# Fitting an antibody to aspartate 1-decarboxylase

A cysteine sits in a surface loop of bacterial aspartate 1-decarboxylase, amid a site that mixes hydrophobic side chains, exposed backbone and charges of both signs. The binder facing it is an antibody Fv. All structures and outcomes here are computed from models of the interface, not measured.

Target sequence: MTISMLQSKIHRATVTDANLNYVGSITIDEELIKKAGMLEFQKVDILDINNGERFSTYIIKGKKGEICLNGAAARKVCIGDLVIIVSYAQMSTDEALNFKPKIVHVNSKNEALE

Starting design: VH: EVQLVESGGGLVQPGGSLRLSCAASEFTISKYKMSWVRQAPGKGLEWVSVIDNLGNTKYADSVKGRFTISRDNSKNTLYLQMNSLRAEDTGVYYCAREFARYFEYWGQGTLVTVSS VL: DIQMTQSPSSLSASVGDRVTITCQASQDVEYDLNWYQQKPGKAPKLLIFDASERQTGVPSRFSASGSGTDFTFTISSLQPEDIATYYCHQNDGYRATFGQGTRLEIK

The predicted pose of the binder on its target:
């Protein structure tokens, strides 16, 4: 039996830009992607702490500090909003028993904390 | 330079109405959360209201039901409609642009005086 | 609403003194606490965000610390130009509250 488990999250990242005219995606600082164990093009859920919106998109690699919502997702956020970026993984219940999700905390400049 | 310029302040009698404006330049107002913050003479800062890009609004309890925050994206301008004004609404009204959880840029303020 | 209580309400100190201002939140605000300086006749200016992060261009004599409900703001060596009122501020993403302010004067 497989279940969906929290794989990782980037907690309270700050939206740095919102581009309506780009292909739908979220651009994320490449170093944050690596620290969270996420991959480019991976599906993630975005939870906007400020307005309560929840939606899905996929990751594009970005520059240092960059958290940019592209396409239709840009309509759901303000620049400066705090978001939670979460990924889920399918795994067996046996795998899930010992699985530990990766949690990356960041400051308002989207720099990883220890 | 990001600029925020408030206008529309003045003298008004209790129970009256006034509409404040905040003209924004060098950024698109609808992409940011925008707030009004006021300061009574000789007193501290009091947050008044916020509006986000989706049109969601929140108000301080002291002004809820009397004040309405809004914006006109074609004019890149934030508004505060103030109805049923009271003496305690007297003060300088600032508009501010929010980033993360802090107010990054402030206007210079416009004075509202409510007295008979 | 979250109440923000600053201490002291006013303070008089000499140039070179170490100045400390405290701010207490009525409930846990984690690190979502900011400090502003307001000089007479001027708009407030952001000094510290995220409880302890100094804004660009703010002199290193300004520092702050704390988390949860108890926060401290410090000027390590007071300068004449630091005469101002200082405010703490919390923001939960929609509703914001300020401390009542601390008026700082030079003896």
């Amino acid at each position: 039996m497989t279940i969906s488990m929290l794989q990782s999250k980037i907690h309270r990242a700050t939206v740095t830009d919102a581009n309506l005219n780009y292909v739908g995606s979220i651009t994320i600082d490449e170093e944050l992607i690596k620290k969270a164990g996420m991959l480019e093009f991976q599906k993630v859920d975005i939870l906007d702490i400020n307005n309560g919106e929840r939606f899905s998109t996929y990751i594009i690699k970005g520059k240092k500090g960059e958290i940019c919502l592209n396409g239709a997702a840009a309509r759901k956020v303000c620049i400066g909003d705090l978001v939670i970026i979460v990924s889920y993984a399918q795994m067996s219940t046996d795998e899930a028993l010992n699985f530990k999700p990766k949690i990356v905390h960041v400051n308002s400049k989207n720099e990883a904390l220890e | 330079e990001v600029q925020l310029v408030e206008s529309g302040g003045g003298l008004v009698q209790p129970g009256g109405s006034l509409r404040l404006s905040c003209a924004a330049s060098e950024f698109t107002i609808s992409k940011y959360k925008m707030s009004w913050v006021r300061q009574a003479p000789g007193k501290g800062l009091e947050w008044v209201s916020v509006i986000d890009n989706l049109g969601n609004t929140k108000y301080a309890d002291s002004v809820k039901g009397r004040f309405t925050i809004s914006r006109d994206n074609s004019k890149n301008t934030l508004y505060l409609q103030m109805n049923s004004l009271r003496a305690e609404d007297t003060g300088v009204y600032y508009c501010a642009r929010e980033f993360a959880r802090y107010f990054e840029y402030w206007g210079q303020g416009t004075l509202v005086t409510v007295s008979s | 609403d979250i109440q923000m209580t600053q201490s002291p309400s006013s303070l008089s100190a000499s140039v070179g003194d170490r100045v400390t201002i405290t701010c207490q939140a009525s409930q846990d605000v984690e690190y979502d606490l900011n400090w502003y300086q307001q000089k007479p006749g001027k708009a407030p200016k952001l000094l510290i965000f995220d409880a302890s992060e100094r804004q660009t261009g703010v002199p290193s004599r300004f520092s702050a610390s704390g988390s949860g409900t108890d926060f401290t703001f410090t000027i390590s060596s007071l300068q004449p130009e630091d005469i101002a009122t200082y405010y703490c501020h919390q923001n939960d993403g929609y509703r914001a509250t300020f401390g009542q302010g601390t008026r700082l004067e030079i003896k």

Antibody residues are marked VH or VL and numbered sequentially along each chain; unmarked residues are the target's. Each variant is built on the best design so far and compared with it.

## The acidic edge and the Arg12 patch

The first variant combines VH Leu54Arg with VL Tyr94Asn, and predicted binding is stronger. In CDR-H2, the leucine lies against Asn51 and Glu53. Arginine gives up Asn51 but still rests on Glu53 and adds a salt bridge to it. VL residue 94 goes from grazing Asn50 to making no lasting contact. The new charge pair is a plausible cause, though neither change is tested alone. Both are carried forward.

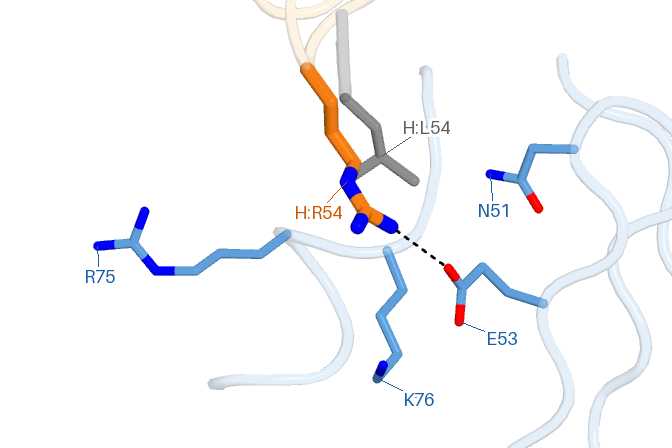
VH Leu54Arg near Asn51 and Glu53, with the old side chain gray, the new one orange and target residues blue. Only one of the repeated predictions is pictured each time, with dashes for its possible hydrogen bonds; some don't hold up in repeat predictions, and the text doesn't count them.

With VL Asp32Arg, in CDR-L1, the modelled interaction gets weaker. A salt bridge to Arg12 gives way to neighbouring positive charges, which probably repel. New packing on Leu82 and a bridge from VL Glu30 to Arg12 do not make up the difference, so the aspartate stays.

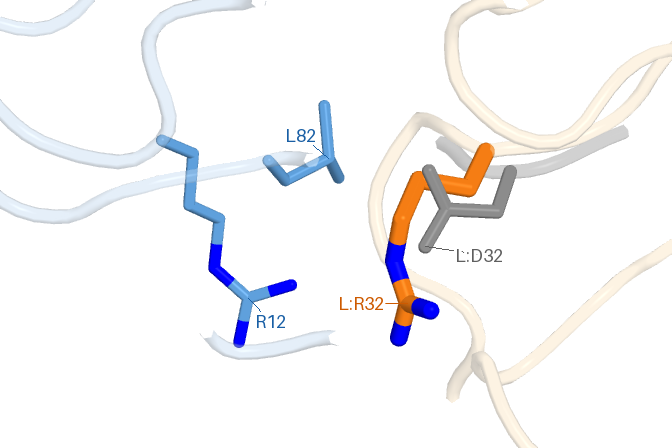
VL Asp32Arg with Arg12 and Leu82.

Pairing VH Arg101Asp with VL Tyr31Phe weakens predicted binding. The CDR-H3 arginine lies near the like charge of Arg12 but also packs against Leu82. Aspartate leaves both and hydrogen-bonds to Asn50, while VL residue 31 has no stable contact in either form. The pair is dropped.

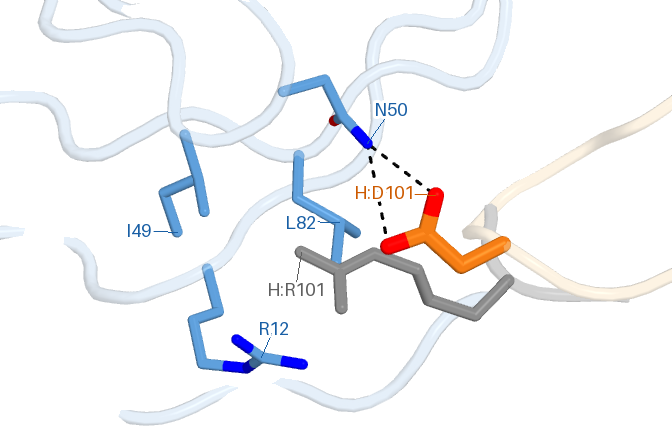
VH Arg101Asp among Arg12, Ile49, Asn50 and Leu82.

VH Arg101Asp alone also gives a weaker modelled interaction and is discarded. The same contacts are exchanged, so the loss does not require the VL change. Arginine's long chain against Leu82 seems to be worth more than relief from the nearby charge.

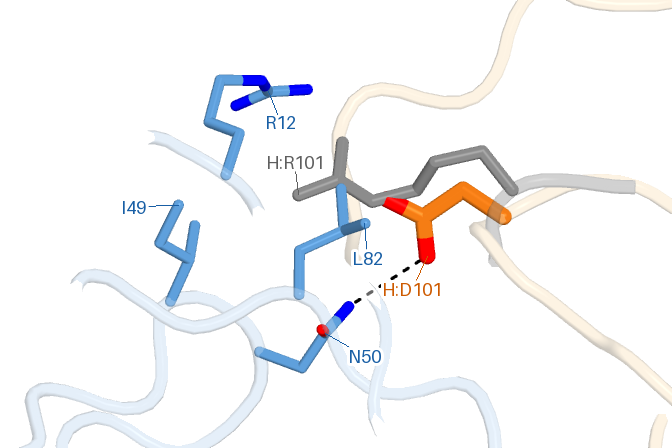
VH Arg101Asp with Arg12, Asn50 and Leu82.

## The Cys78 loop and the Ser108 flank

Predicted binding is weaker when VH Lys31Trp joins VL Asp50Leu. In CDR-H1, tryptophan keeps the backbone hydrogen bond and packing with Ile79 and spreads over Ala18, Leu20 and Ala74, but loses lysine's hydrogen bond to the Ala18 backbone. In CDR-L2, leucine merely rests on Ser108, where aspartate bonds to both side chain and backbone.

Nearby, VL Phe49 loses Lys109, VH Arg101 gains hydrogen bonds to Ile49 and Asn50, and VL Glu30 pairs with Arg12. Trading well-placed polar groups for hydrophobic surface may explain the loss, and neither change is kept.

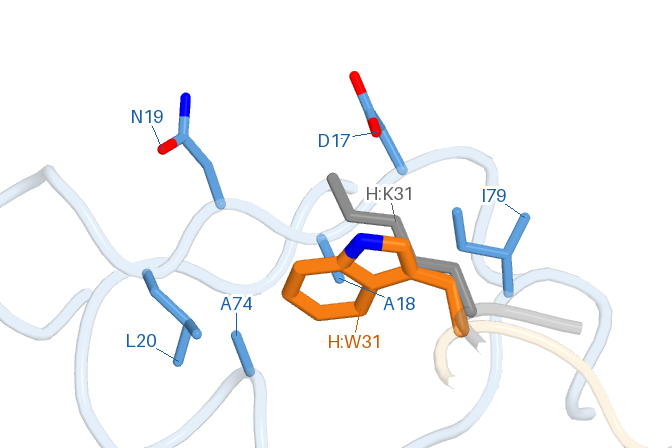
VH Lys31Trp beside Ala18, Leu20, Ala74 and Ile79.

VH Asn53Phe with VL Asp32Tyr makes the modelled interaction much weaker. The asparagine, in CDR-H2, packs on Cys78 and hydrogen-bonds to the backbone of Arg75 and Val77, while the aspartate pairs with Arg12. The variant cannot be placed reliably on the target, so its contacts are unknown and neither ring can be singled out. It is set aside.

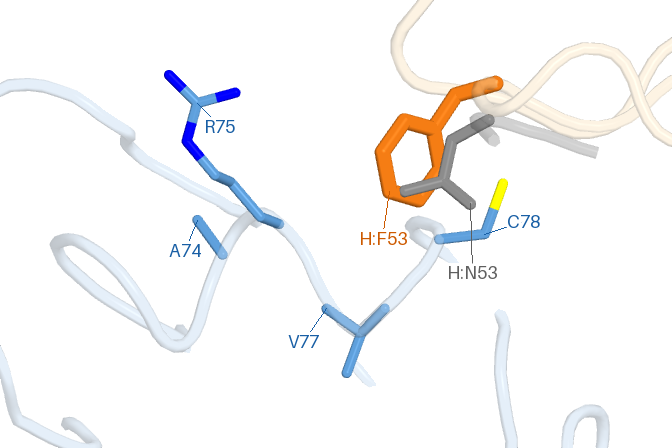
VH Asn53Phe with Arg75, Val77 and Cys78.

For VH Asn53His alone, predicted binding is weaker. Histidine keeps the Val77 backbone bond and packs on Val77 and Cys78, but the bond to Arg75 disappears. Asparagine's compact amide probably fits this stretch of backbone better than a ring does, and it remains.

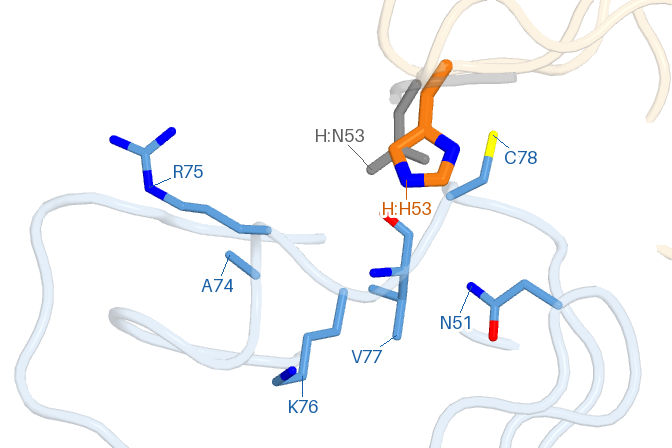
VH Asn53His with Arg75, Val77 and Cys78.

VL Glu53Leu strengthens the modelled interaction. At this CDR-L2 position, glutamate only brushes Asn107, whereas leucine settles against it. A charge with no evident partner is replaced by a side chain that is easier to strip of water, which may account for the gain. The change enters the best design so far.

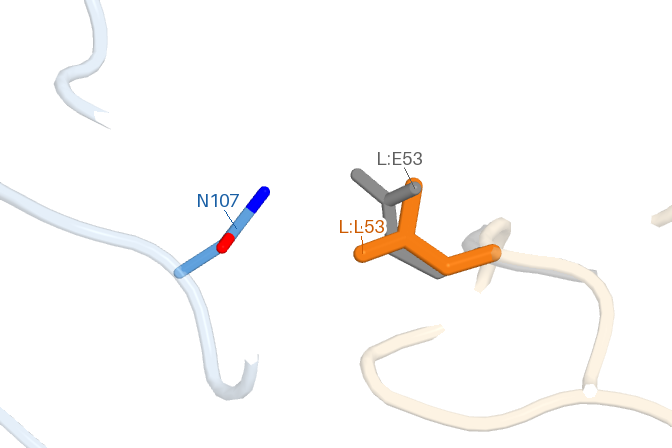
VL Glu53Leu beside Asn107.

Combining VH Lys31Val and VH Asn53Tyr leaves predicted binding much weaker. Valine holds on to Ile79 but loses the Ala18 hydrogen bond. Tyrosine packs along Arg75 to Cys78 and bonds to Asn51 and the backbone of Lys76 and Val77, yet it too lacks the Arg75 bond. The broader contact apparently cannot replace the original hydrogen bonds, although the changes are not separated. Both are rejected.

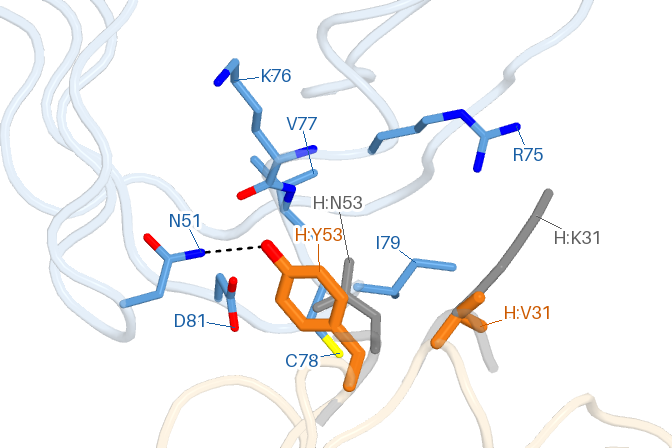
VH Asn53Tyr and VH Lys31Val with Asn51 and the stretch from Arg75 to Ile79.

The modelled interaction gets weaker with VH Tyr32Phe and VH Arg54Tyr. Either ring at VH 32 packs on Ile79. Tyrosine at VH 54 escapes arginine's closeness to the positive Lys76 and packs and hydrogen-bonds with Asn51, Lys76 and Val77, but forfeits the Glu53 salt bridge. VH Lys33 also leaves Cys78, and VH Asn53 loses its Arg75 bond. These losses probably outweigh the gains, and the pair is dropped.

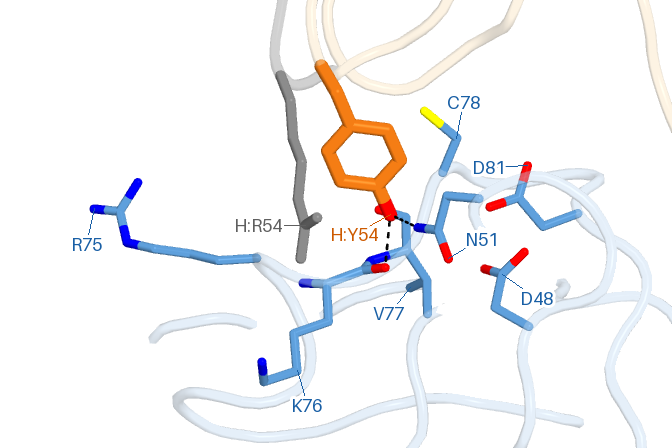
VH Arg54Tyr with Asn51, Lys76, Val77 and Cys78.

## Around Arg12 and Asp81

VL Asp32Asn yields weaker predicted binding. Asparagine is nearly the same shape as aspartate, but offers Arg12 only a neutral hydrogen bond in place of a salt bridge. Charge appears to help here, and aspartate is retained.

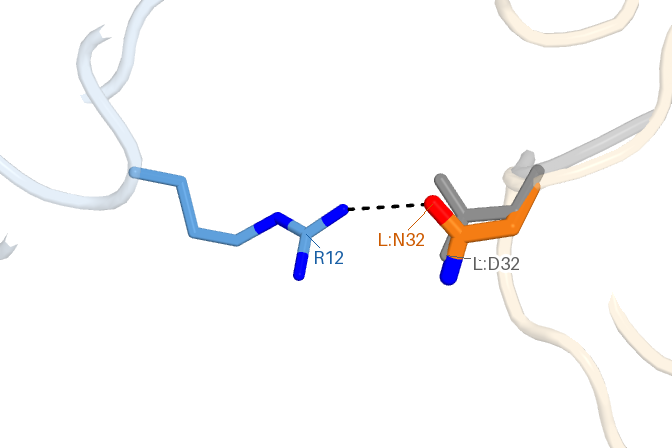
VL Asp32Asn facing Arg12.

With VH Gly55Arg and VL Asp32Gly together, the modelled interaction is essentially unchanged. VH residue 55 has no lasting contact before or after, the VL glycine loses the Arg12 bridge, and VH Arg54 stops packing on Glu53. The contacts do not explain why this costs so little, but the bridge is evidently dispensable in this combination. Neither change is adopted.

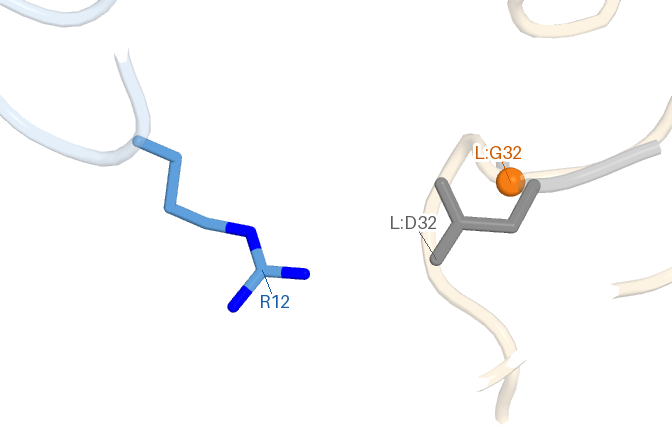
VL Asp32Gly near Arg12.

Predicted binding grows stronger with VH Lys33Arg plus VH Glu98Pro. In CDR-H1, lysine touches Cys78; arginine keeps that contact, packs on Asn50 and forms a salt bridge with Asp81. In CDR-H3, proline gives up glutamate's faint touch on Ile79. The backbone of VL Gly93 also gains a hydrogen bond to Asn50. Arginine's reach may help, as may proline stiffening the loop or removing a charge, but their shares are unknown. Both are carried forward.

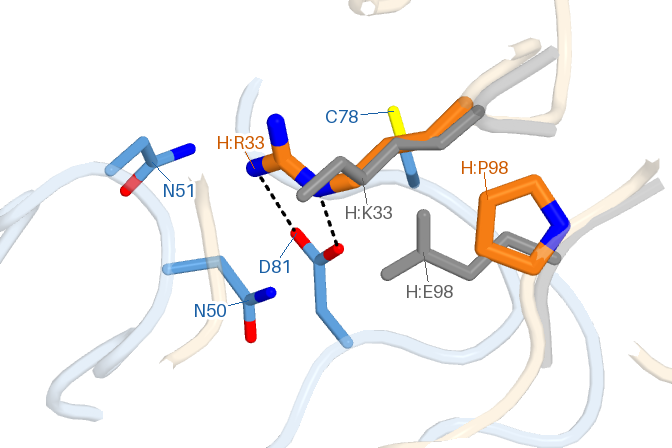
VH Lys33Arg and VH Glu98Pro with Asn50, Cys78 and Asp81.

VH Arg33Lys together with VH Arg54Trp makes predicted binding much weaker. Lysine keeps the Asp81 bridge but loses the packing on Asn50 and Cys78. Tryptophan lies against Glu53, Arg75 and Lys76 with no salt bridge, and bonds to the Arg75 backbone while VH Asn53 loses its own bond there.

Gains elsewhere, from VH Ala100 to Thr14, VH Arg101 to the Arg12 backbone and VL Asn94 to Asn50, fall short. As with tyrosine, a large ring at VH 54 may unsettle its neighbour, though the lysine could share the blame. Both arginines stay.

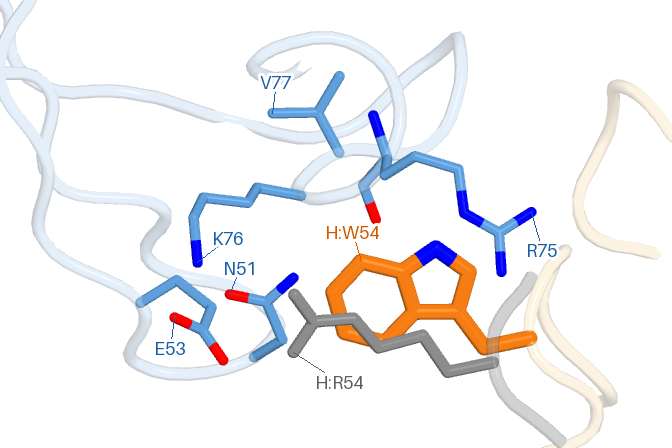
VH Arg54Trp with Glu53, Arg75 and Lys76.

## The CDR-H3 margin and CDR-L1

VH Tyr102Thr with VL Glu30His leaves the modelled interaction about as strong as before. Threonine loses tyrosine's glancing contact with Ser108 and Lys109. Histidine loses the salt bridge that VL Glu30 by now makes with Arg12, perhaps tolerably because VL Asp32 also serves that residue. The pair is not taken up.

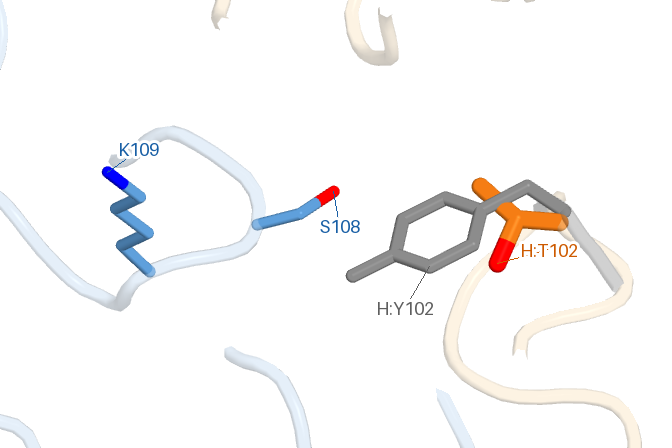
VH Tyr102Thr near Ser108 and Lys109.

For VH Tyr102Leu and VL Asp32Glu, predicted binding is weaker. Leucine makes no stable contact, and glutamate preserves the Arg12 bridge. VH Ala100 gains packing on Thr14 and VH Arg101 bonds to Ser108 and the Arg12 backbone, but VH Lys31 loses its bond to Ala18. The longer acid might shift the fit, though the contacts give no clear cause. Neither change is kept.

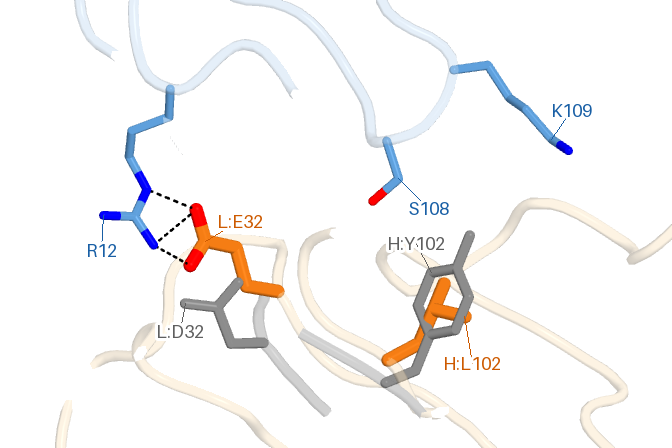
VL Asp32Glu and VH Tyr102Leu with Arg12, Ser108 and Lys109.

## What the site asks of a binder

The best design overall carries VH Lys33Arg, VH Leu54Arg, VH Glu98Pro, VL Glu53Leu and VL Tyr94Asn. Its predicted binding is much stronger than that of the starting design, and its interface is modelled with confidence.

Final design: VH: EVQLVESGGGLVQPGGSLRLSCAASEFTISKYRMSWVRQAPGKGLEWVSVIDNRGNTKYADSVKGRFTISRDNSKNTLYLQMNSLRAEDTGVYYCARPFARYFEYWGQGTLVTVSS VL: DIQMTQSPSSLSASVGDRVTITCQASQDVEYDLNWYQQKPGKAPKLLIFDASLRQTGVPSRFSASGSGTDFTFTISSLQPEDIATYYCHQNDGNRATFGQGTRLEIK

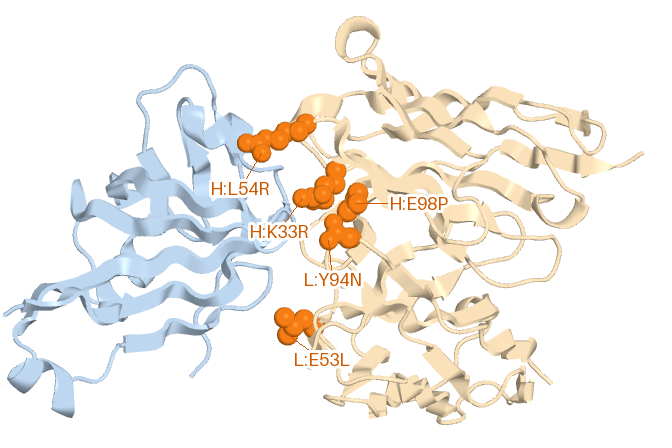
The final complex, with the target pale blue, the binder pale orange and side chains that differ from the start as orange spheres.

The predictions favor a close grip on the segment from Arg75 to Leu82. It uses a small amide at VH 53 for the exposed backbone, with arginines at VH 33 for Cys78 and Asp81, VH 54 for Glu53 and VH 101 for Leu82. VH Lys31 bonds to Ala18 and, with VH Tyr32, covers Ile79. VH Phe99 and VH Ala100, never varied, supply packing and a backbone bond at Gly80.

On the VL side, the models favor aspartate at 32 opposite Arg12, although glycine is tolerated in one pairing. They also favor leucine at VL 53 against Asn107, next to the hydrogen bonds from VL Asp50 to Ser108.

They argue against rings at VH 53 or VH 54, a short acid at VH 101 and a positive charge at VL 32. Here, extra contact surface tends not to pay when it displaces a well-placed hydrogen bond or salt bridge.